The starting design is a helical minibinder of 89 residues, modelled against an alkaline proteinase inhibitor/outer membrane lipoprotein Omp19 domain-containing protein from Hyphomicrobiales. Every structure and binding outcome here is a computational prediction, not a measurement.

Target: MRAVLLVGLLGTNPAFAANEPASRPSNGRFALHAEACKANDIFLTLKDDRIDLPVFSCTRLAFKPVSARGDTAVWDVAAKHCEGEEGKPGPQRFKLEAKGTSLRILWSDGAKSAPLMRCGK

Starting binder: MPSLFDEAVEALKEKVGGDPRARRAIDRFERERDTIPGRGLIMLAYAALYGKDPEVRRKALAHLEFLAGDDPDAQDLLEKVVEEARRSQ

This is the structural model for those sequences.
């Protein structure tokens, strides 16, 4: 397989792998709706290896791309440490689905959260 | 000793567990207590009904709606919690 070398000779990048999915979702702040964004009433924060919701947070997230089709991308998320209001739920696995400017959590049983809207900044 | 989660389960069973659909949901999420949605649905439902601060109750309802998403059992629990929260307030 010489695709990478041939790309160099043809003056194109190794982007012969078109549609490379992002390795992880972009950091961001998300709210239940646009008015909550304007009011700075943030529901979910995704930053680096941490995700925060009002009643629980998870750290040491690892992301694995699952799919990227159209305006929709999905990642597997393995969180090594989560804690909640009344003790720790322990390690967790779930998926994140980004579709346009929205974000959902896909639970392991196939259920989906309500969508959240990405806020500016 | 009973945990706060066990206390929340018992309180929910007393308050809304008379409805068979709500009871089924509570029993399921009690079994799923080690998952984010299972634990969160119970604790948020409890906060929505028993929180002393009205703002805490309002926020708990909003977050309960988020976690419930399209899960039918969670929606059944949410419906009864909303009905009961309205009566209690």
């Amino acid at each position: 397989m010489r695709a990478v070398l041939l790309v160099g000779l043809l003056g194109t990048n190794p982007a012969f792998a078109a549609n490379e999915p992002a390795s992880r979702p972009s950091n961001g702040r998300f709210a239940l709706h646009a008015e909550a964004c304007k009011a700075n009433d943030i529901f979910l924060t995704l930053k680096d290896d941490r995700i925060d919701l009002p009643v629980f947070s998870c750290t040491r997230l690892a992301f694995k791309p699952v799919s990227a089709r159209g305006d929709t991308a999905v990642w597997d998320v393995a969180a090594k440490h989560c804690e909640g209001e009344e003790g720790k739920p322990g390690p967790q696995r779930f998926k994140l689905e980004a579709k346009g400017t929205s974000l959902r959590i896909l639970w392991s049983d196939g259920a989906k959260s309500a969508p959240l809207m990405r806020c500016g900044k | 000793m009973p945990s706060l989660f066990d206390e929340a389960v018992e309180a929910l069973k007393e308050k809304v567990g008379g409805d068979p659909r709500a009871r089924r949901a509570i029993d399921r999420f009690e079994r799923e207590r080690d998952t984010i949605p299972g634990r969160g649905l119970i604790m948020l439902a409890y906060a929505a009904l028993y929180g002393k601060d009205p703002e805490v109750r309002r926020k708990a309802l909003a977050h309960l709606e988020f976690l419930a998403g399209d899960d039918p059992d969670a929606q059944d629990l949410l419906e009864k919690v909303v009905e009961e929260a309205r009566r209690s307030q």

The binder sits mainly on its third and fourth helices. On helix 3, its Ile36 meets the target's Phe56, Gln92 and Trp107. On helix 4, its Phe66 settles among target Phe43, Leu53, Ile105, Ser113, Ala114 and Leu116, with a backbone hydrogen bond to Ala114. Each mutant is compared with the parent, the best design so far.

## P37R

The swap is P37R, and the predicted hold on the target is far tighter. Binder Pro37, on helix 3, rests against target Trp107. Arginine keeps that contact and adds a salt bridge to target Asp109, while binder Ile36 picks up target Phe94. A long side chain with a positive tip plausibly suits an aromatic ring beside an acid. This mutant becomes the parent.

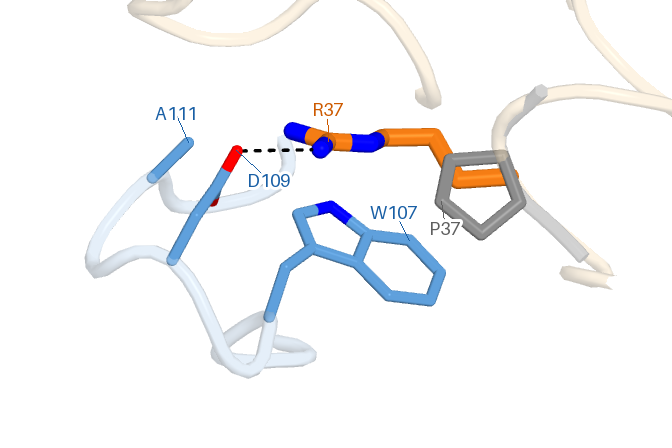
P37R, with the old side chain in gray, the new one in orange, and target Trp107, Asp109 and Ala111 in blue. Throughout, dashed lines are the polar contacts of just the one model drawn; the text counts only contacts that most of the models share.

## H63Y

If I had to sum up the prediction for H63Y in a word, it'd be neutral. Histidine and tyrosine at this helix 4 position both lie against target Phe43 and Pro54, so one ring seems to serve as well as the other. The parent stays.

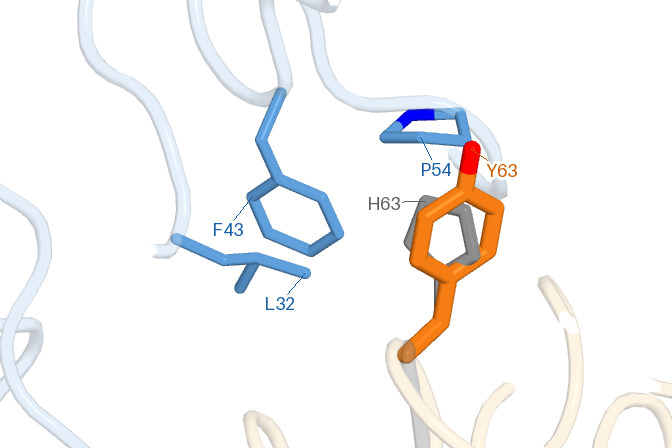
H63Y beside target Leu32, Phe43 and Pro54.

## T35S/R37P/A62E

Following T35S/R37P/A62E, predicted binding is sharply reduced. Restoring binder Pro37 removes the bridge to target Asp109, and binder Ile36 loses a backbone hydrogen bond to target Gln92. The binder's Ser35 only grazes Gln92, as threonine does, and its Glu62 leans on target Leu32. Given the P37R result, the reversal is the likeliest cause.

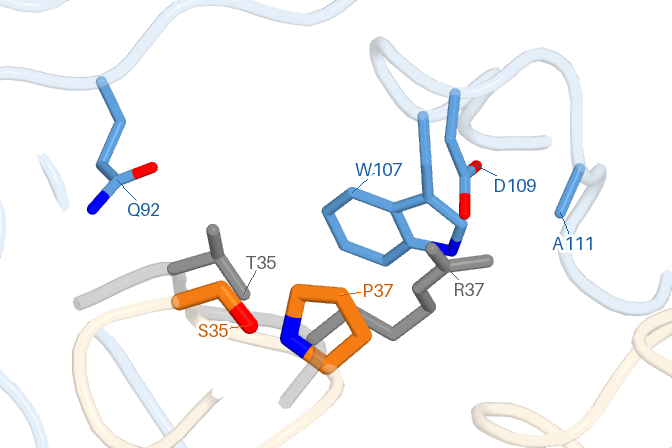
R37P and T35S with target Gln92, Trp107 and Asp109.

## L4H/R39M

For L4H/R39M, predicted affinity is essentially unaltered. Binder Met39 trades arginine's hydrogen bond to the backbone of target Glu86 for simple packing. On helix 1, His4 mostly gives up leucine's contact with that glutamate, but binder Phe5 gains packing and a backbone hydrogen bond there. The changes may cancel, and neither swap is kept.

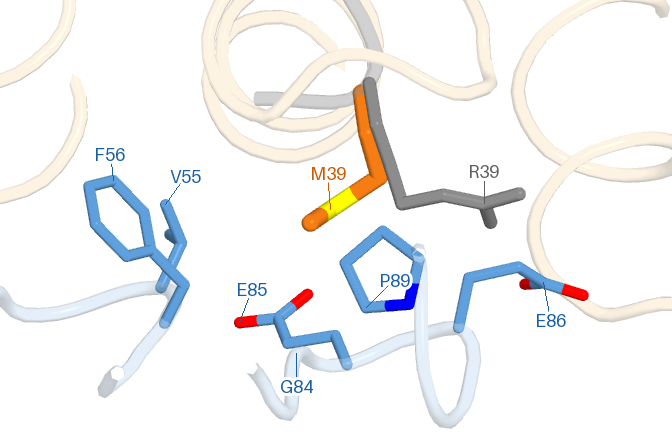
R39M near target Val55, Phe56, Glu85 and Glu86.

## R37F

With R37F, the modelled hold is far looser. Phenylalanine still touches target Trp107 but cannot form a salt bridge with Asp109. This single swap suggests that arginine's value lies in its charge more than its bulk.

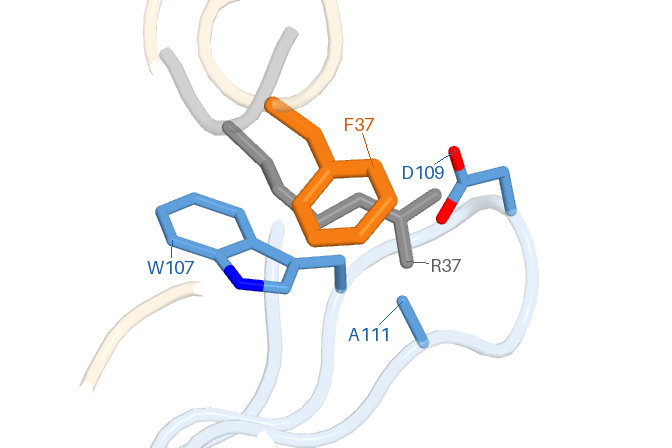
R37F with target Trp107, Asp109 and Ala111.

## I36H

In brief, the prediction for I36H is much worse. Histidine keeps target Phe56 and Gln92 and reaches Gly87, but loses isoleucine's contacts with Phe94 and Trp107. Binder Asp34 also drops its backbone hydrogen bond to target Gln92. A polar ring probably fits this aromatic patch less well than a branched hydrocarbon.

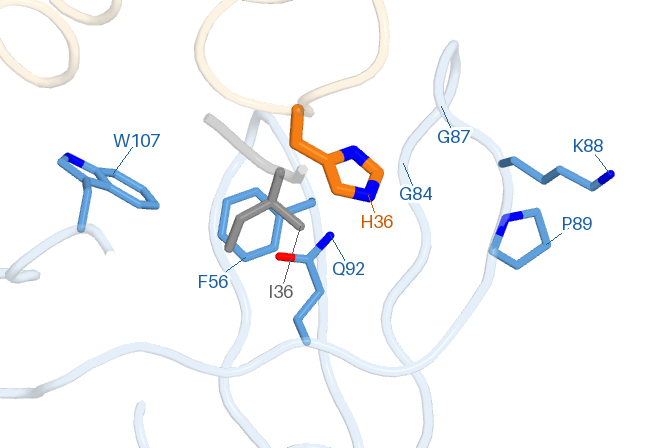
I36H among target Phe56, Gly87, Gln92 and Trp107.

## A62L/F66N/G69K

After A62L/F66N/G69K, computed binding falls steeply. The binder cannot be placed reliably, so there are no new contacts to read. I suspect the loss of binder Phe66, since the parent's Ala62 and Gly69 hardly reach the target, but this mutant doesn't separate the swaps.

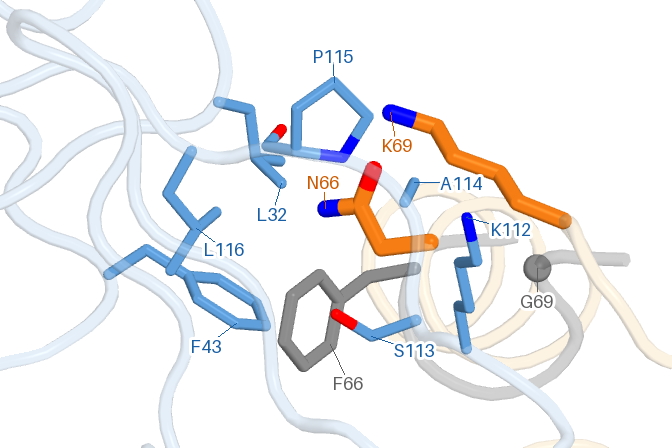
F66N and G69K laid onto the parent's pose, near target Phe43, Lys112, Ala114 and Leu116.

## L4H/R37G/F66N

For L4H/R37G/F66N, expected affinity is badly compromised, and the binder shifts. Its Asn66 hydrogen-bonds to the backbone of target Ala114 and Pro115 but abandons Phe43, Leu53 and Ile105. Binder Gly37 and Arg28 make no bridge to target Asp109, and binder His4 only brushes target Glu86. The new polar contacts apparently cannot repay these combined losses.

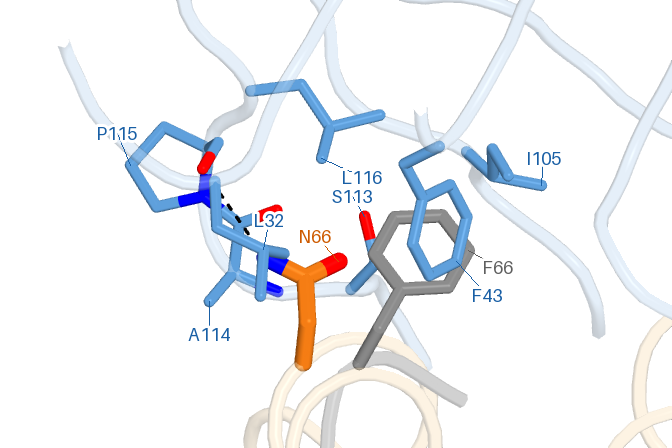
F66N with target Leu32, Phe43, Ala114, Pro115 and Leu116.

## L4V/R28E/D34P

The change is L4V/R28E/D34P, and the predicted hold is looser. Binder Val4 still meets target Glu86, and binder Pro34 preserves the backbone hydrogen bond to target Gln92. On helix 2, however, Glu28 puts a negative charge near target Asp109, where arginine forms a salt bridge. Repulsion is a reasonable explanation, though it isn't tested alone.

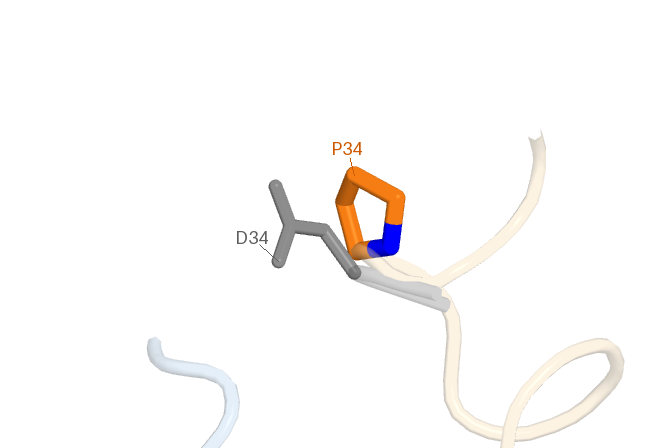
D34P on the binder, with no target residue close enough to draw.

## F5W

My one-word summary of the F5W prediction is neutral. Binder Phe5 scarcely reaches target Glu86, while the larger tryptophan lies against it. Extra contact with this charged loop residue seems to be worth little, and the parent stays.

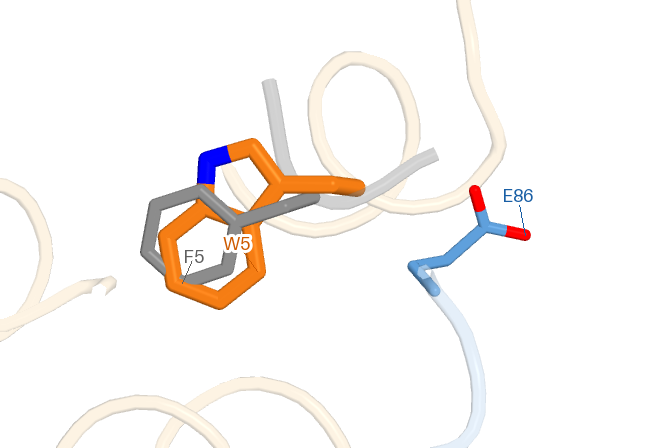
F5W beside target Glu86.

## T35S/I36V/R39E

Following T35S/I36V/R39E, predicted binding is enhanced. Binder Val36 retains target Phe56, Gln92 and Trp107, exchanging Phe94 for Cys82 and Pro89. Binder Glu39 keeps the hydrogen bond to the target's Glu86 backbone, adds one to the Gly87 backbone and nestles against Gly84. Binder Ser35 stays marginal. A closer fit to this target loop may explain the gain, though no single swap can claim it. All three pass into the new parent.

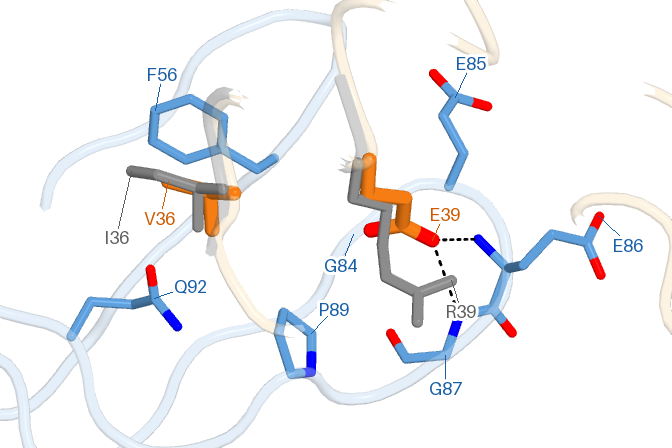
I36V and R39E with target Phe56, Gly84, Glu86, Gly87, Pro89 and Gln92.

## A62L/H63Y

For A62L/H63Y, predicted affinity is improved. Binder Leu62 reaches target Leu32, which alanine only skims. Binder Tyr63 joins it there while retaining target Phe43 and Pro54. Elsewhere, binder Glu39 gains target Glu85, and binder Val36 lets go of target Cys82. Fuller coverage of a hydrophobic patch probably helps. H63Y alone is neutral in an earlier parent, so the leucine or the pairing may be responsible. Both swaps carry forward.

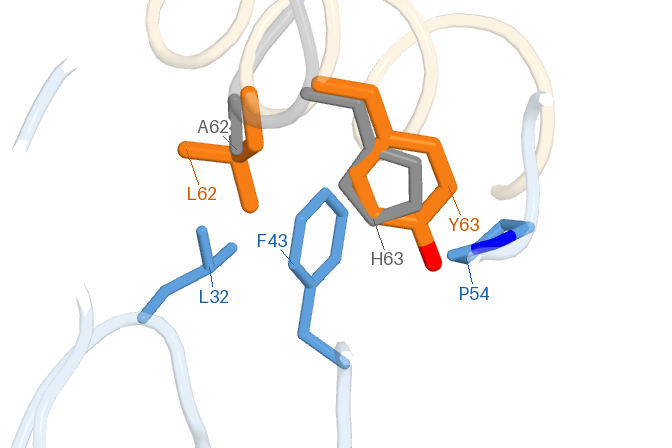
A62L and H63Y against target Leu32, Phe43 and Pro54.

## E39H/A68Y

With E39H/A68Y, the computed hold is far looser, and no dependable pose emerges. In the parent, Glu39 engages target Gly84, Glu85 and Glu86, while binder Ala68 just brushes target Lys112. Histidine might disturb the former contacts, or tyrosine might be too bulky, but the contacts cannot settle it.

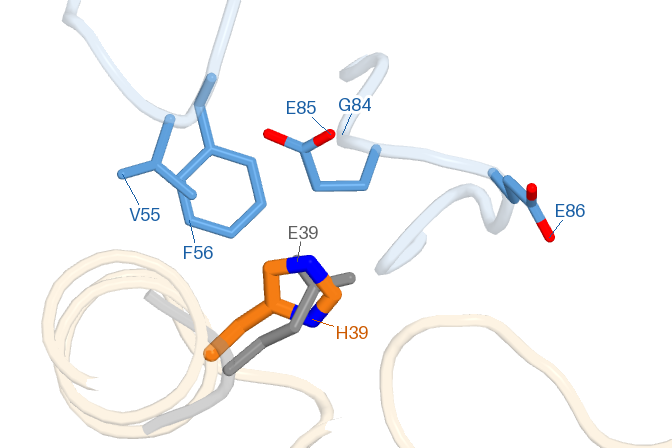
E39H near target Phe56, Gly84, Glu85 and Glu86.

## V36P/R37P

Summed up, V36P/R37P is predicted to be much worse. Binder Pro36 leaves valine's patch around target Phe56 and Trp107, and binder Pro37 has no stable partner. The pose moves, and binder Arg28 loses its bridge to target Asp109 too. Besides removing useful side chains, consecutive prolines may distort the start of helix 3.

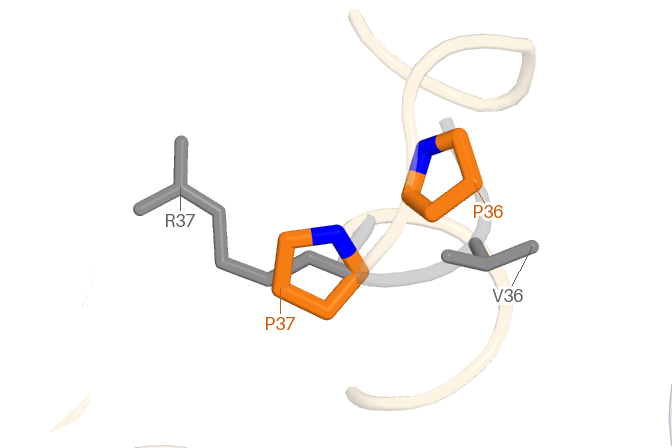
V36P and R37P, with the parent laid onto the new pose and no target residue close enough to draw.

## L4F/R37G/L44F

After L4F/R37G/L44F, modelled binding is greatly reduced. Binder Phe44 keeps leucine's contact with target Val55, but the binder's Phe4 and Gly37 make no lasting contact. The binder shifts, separating its Val36 from target Phe56 and its Arg28 from target Asp109. Losing Arg37 is again a likely contributor.

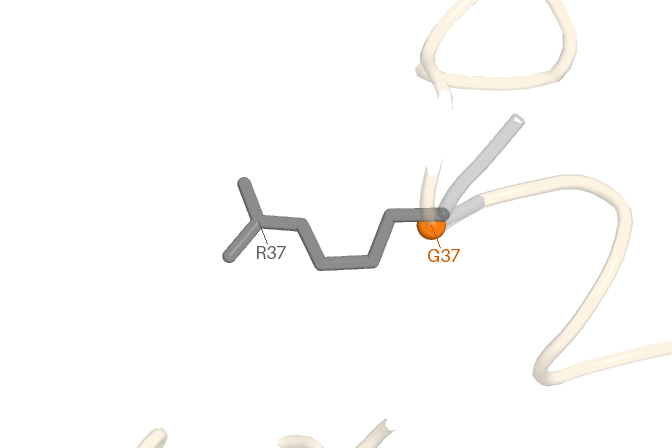
R37G, with the parent overlaid on the new pose and no target residue within drawing range.

## V36E/R37I/F66I

For V36E/R37I/F66I, predicted affinity is severely compromised. Binder Glu36 hydrogen-bonds to target Ser108 but leaves Phe56, Pro89 and Gln92. Binder Ile37 touches target Trp107 without bridging to Asp109. Binder Ile66 keeps its backbone hydrogen bond but no longer reaches target Leu53 or Ile105, hinting that shape matters there as well as hydrophobicity. Any of these losses could contribute.

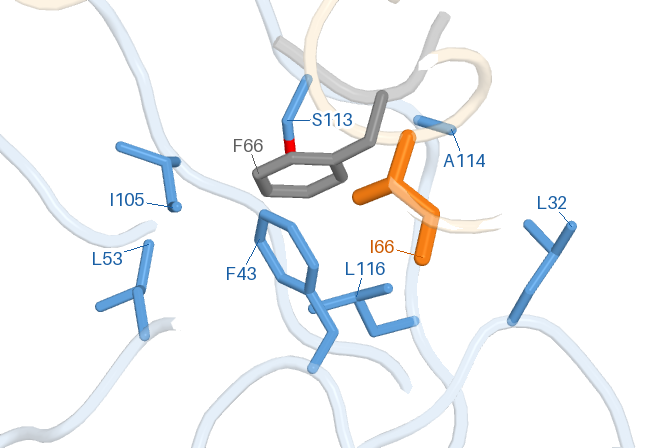
F66I among target Leu32, Phe43, Leu53, Ile105 and Leu116.

## What this target wants

The best design is the A62L/H63Y mutant, which carries T35S/I36V/P37R/R39E/A62L/H63Y relative to the start and is predicted to bind far better.

Final binder: MPSLFDEAVEALKEKVGGDPRARRAIDRFERERDSVRGEGLIMLAYAALYGKDPEVRRKALLYLEFLAGDDPDAQDLLEKVVEEARRSQ

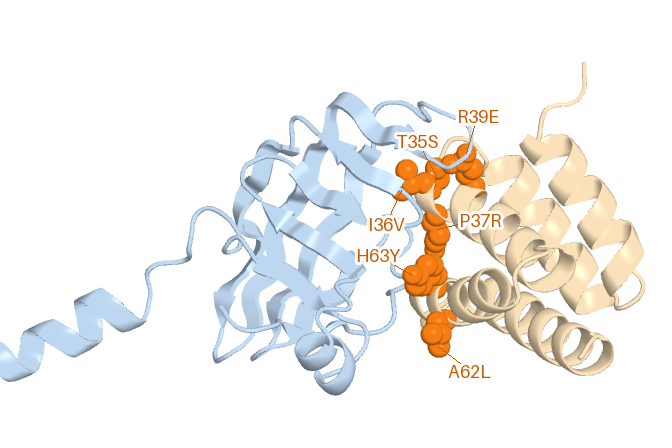
The final complex, with the target in pale blue, the binder in pale orange and side chains that differ from the start as orange spheres.

The predictions most clearly favor arginine at binder position 37, lying against target Trp107 and pairing with Asp109. Binder Arg28 shares that acidic partner. At binder position 36, they favor a branched hydrophobic residue, valine or isoleucine, against target Phe56 and Trp107. Binder position 39 is more permissive, with arginine, methionine and glutamate all accommodated along the target's Glu86 loop.

On helix 4, the favored designs keep Phe66 in the target's hydrophobic pocket and cover target Leu32 with Leu62 and Tyr63, though that evidence comes from combined swaps. Extra bulk at binder position 5 brings no predicted gain.

The predictions argue against removing the binder's positive charge at 37 or placing histidine at 36. More tentatively, they also disfavor proline or glutamate at 36, an acid at 28, and a smaller side chain at 66.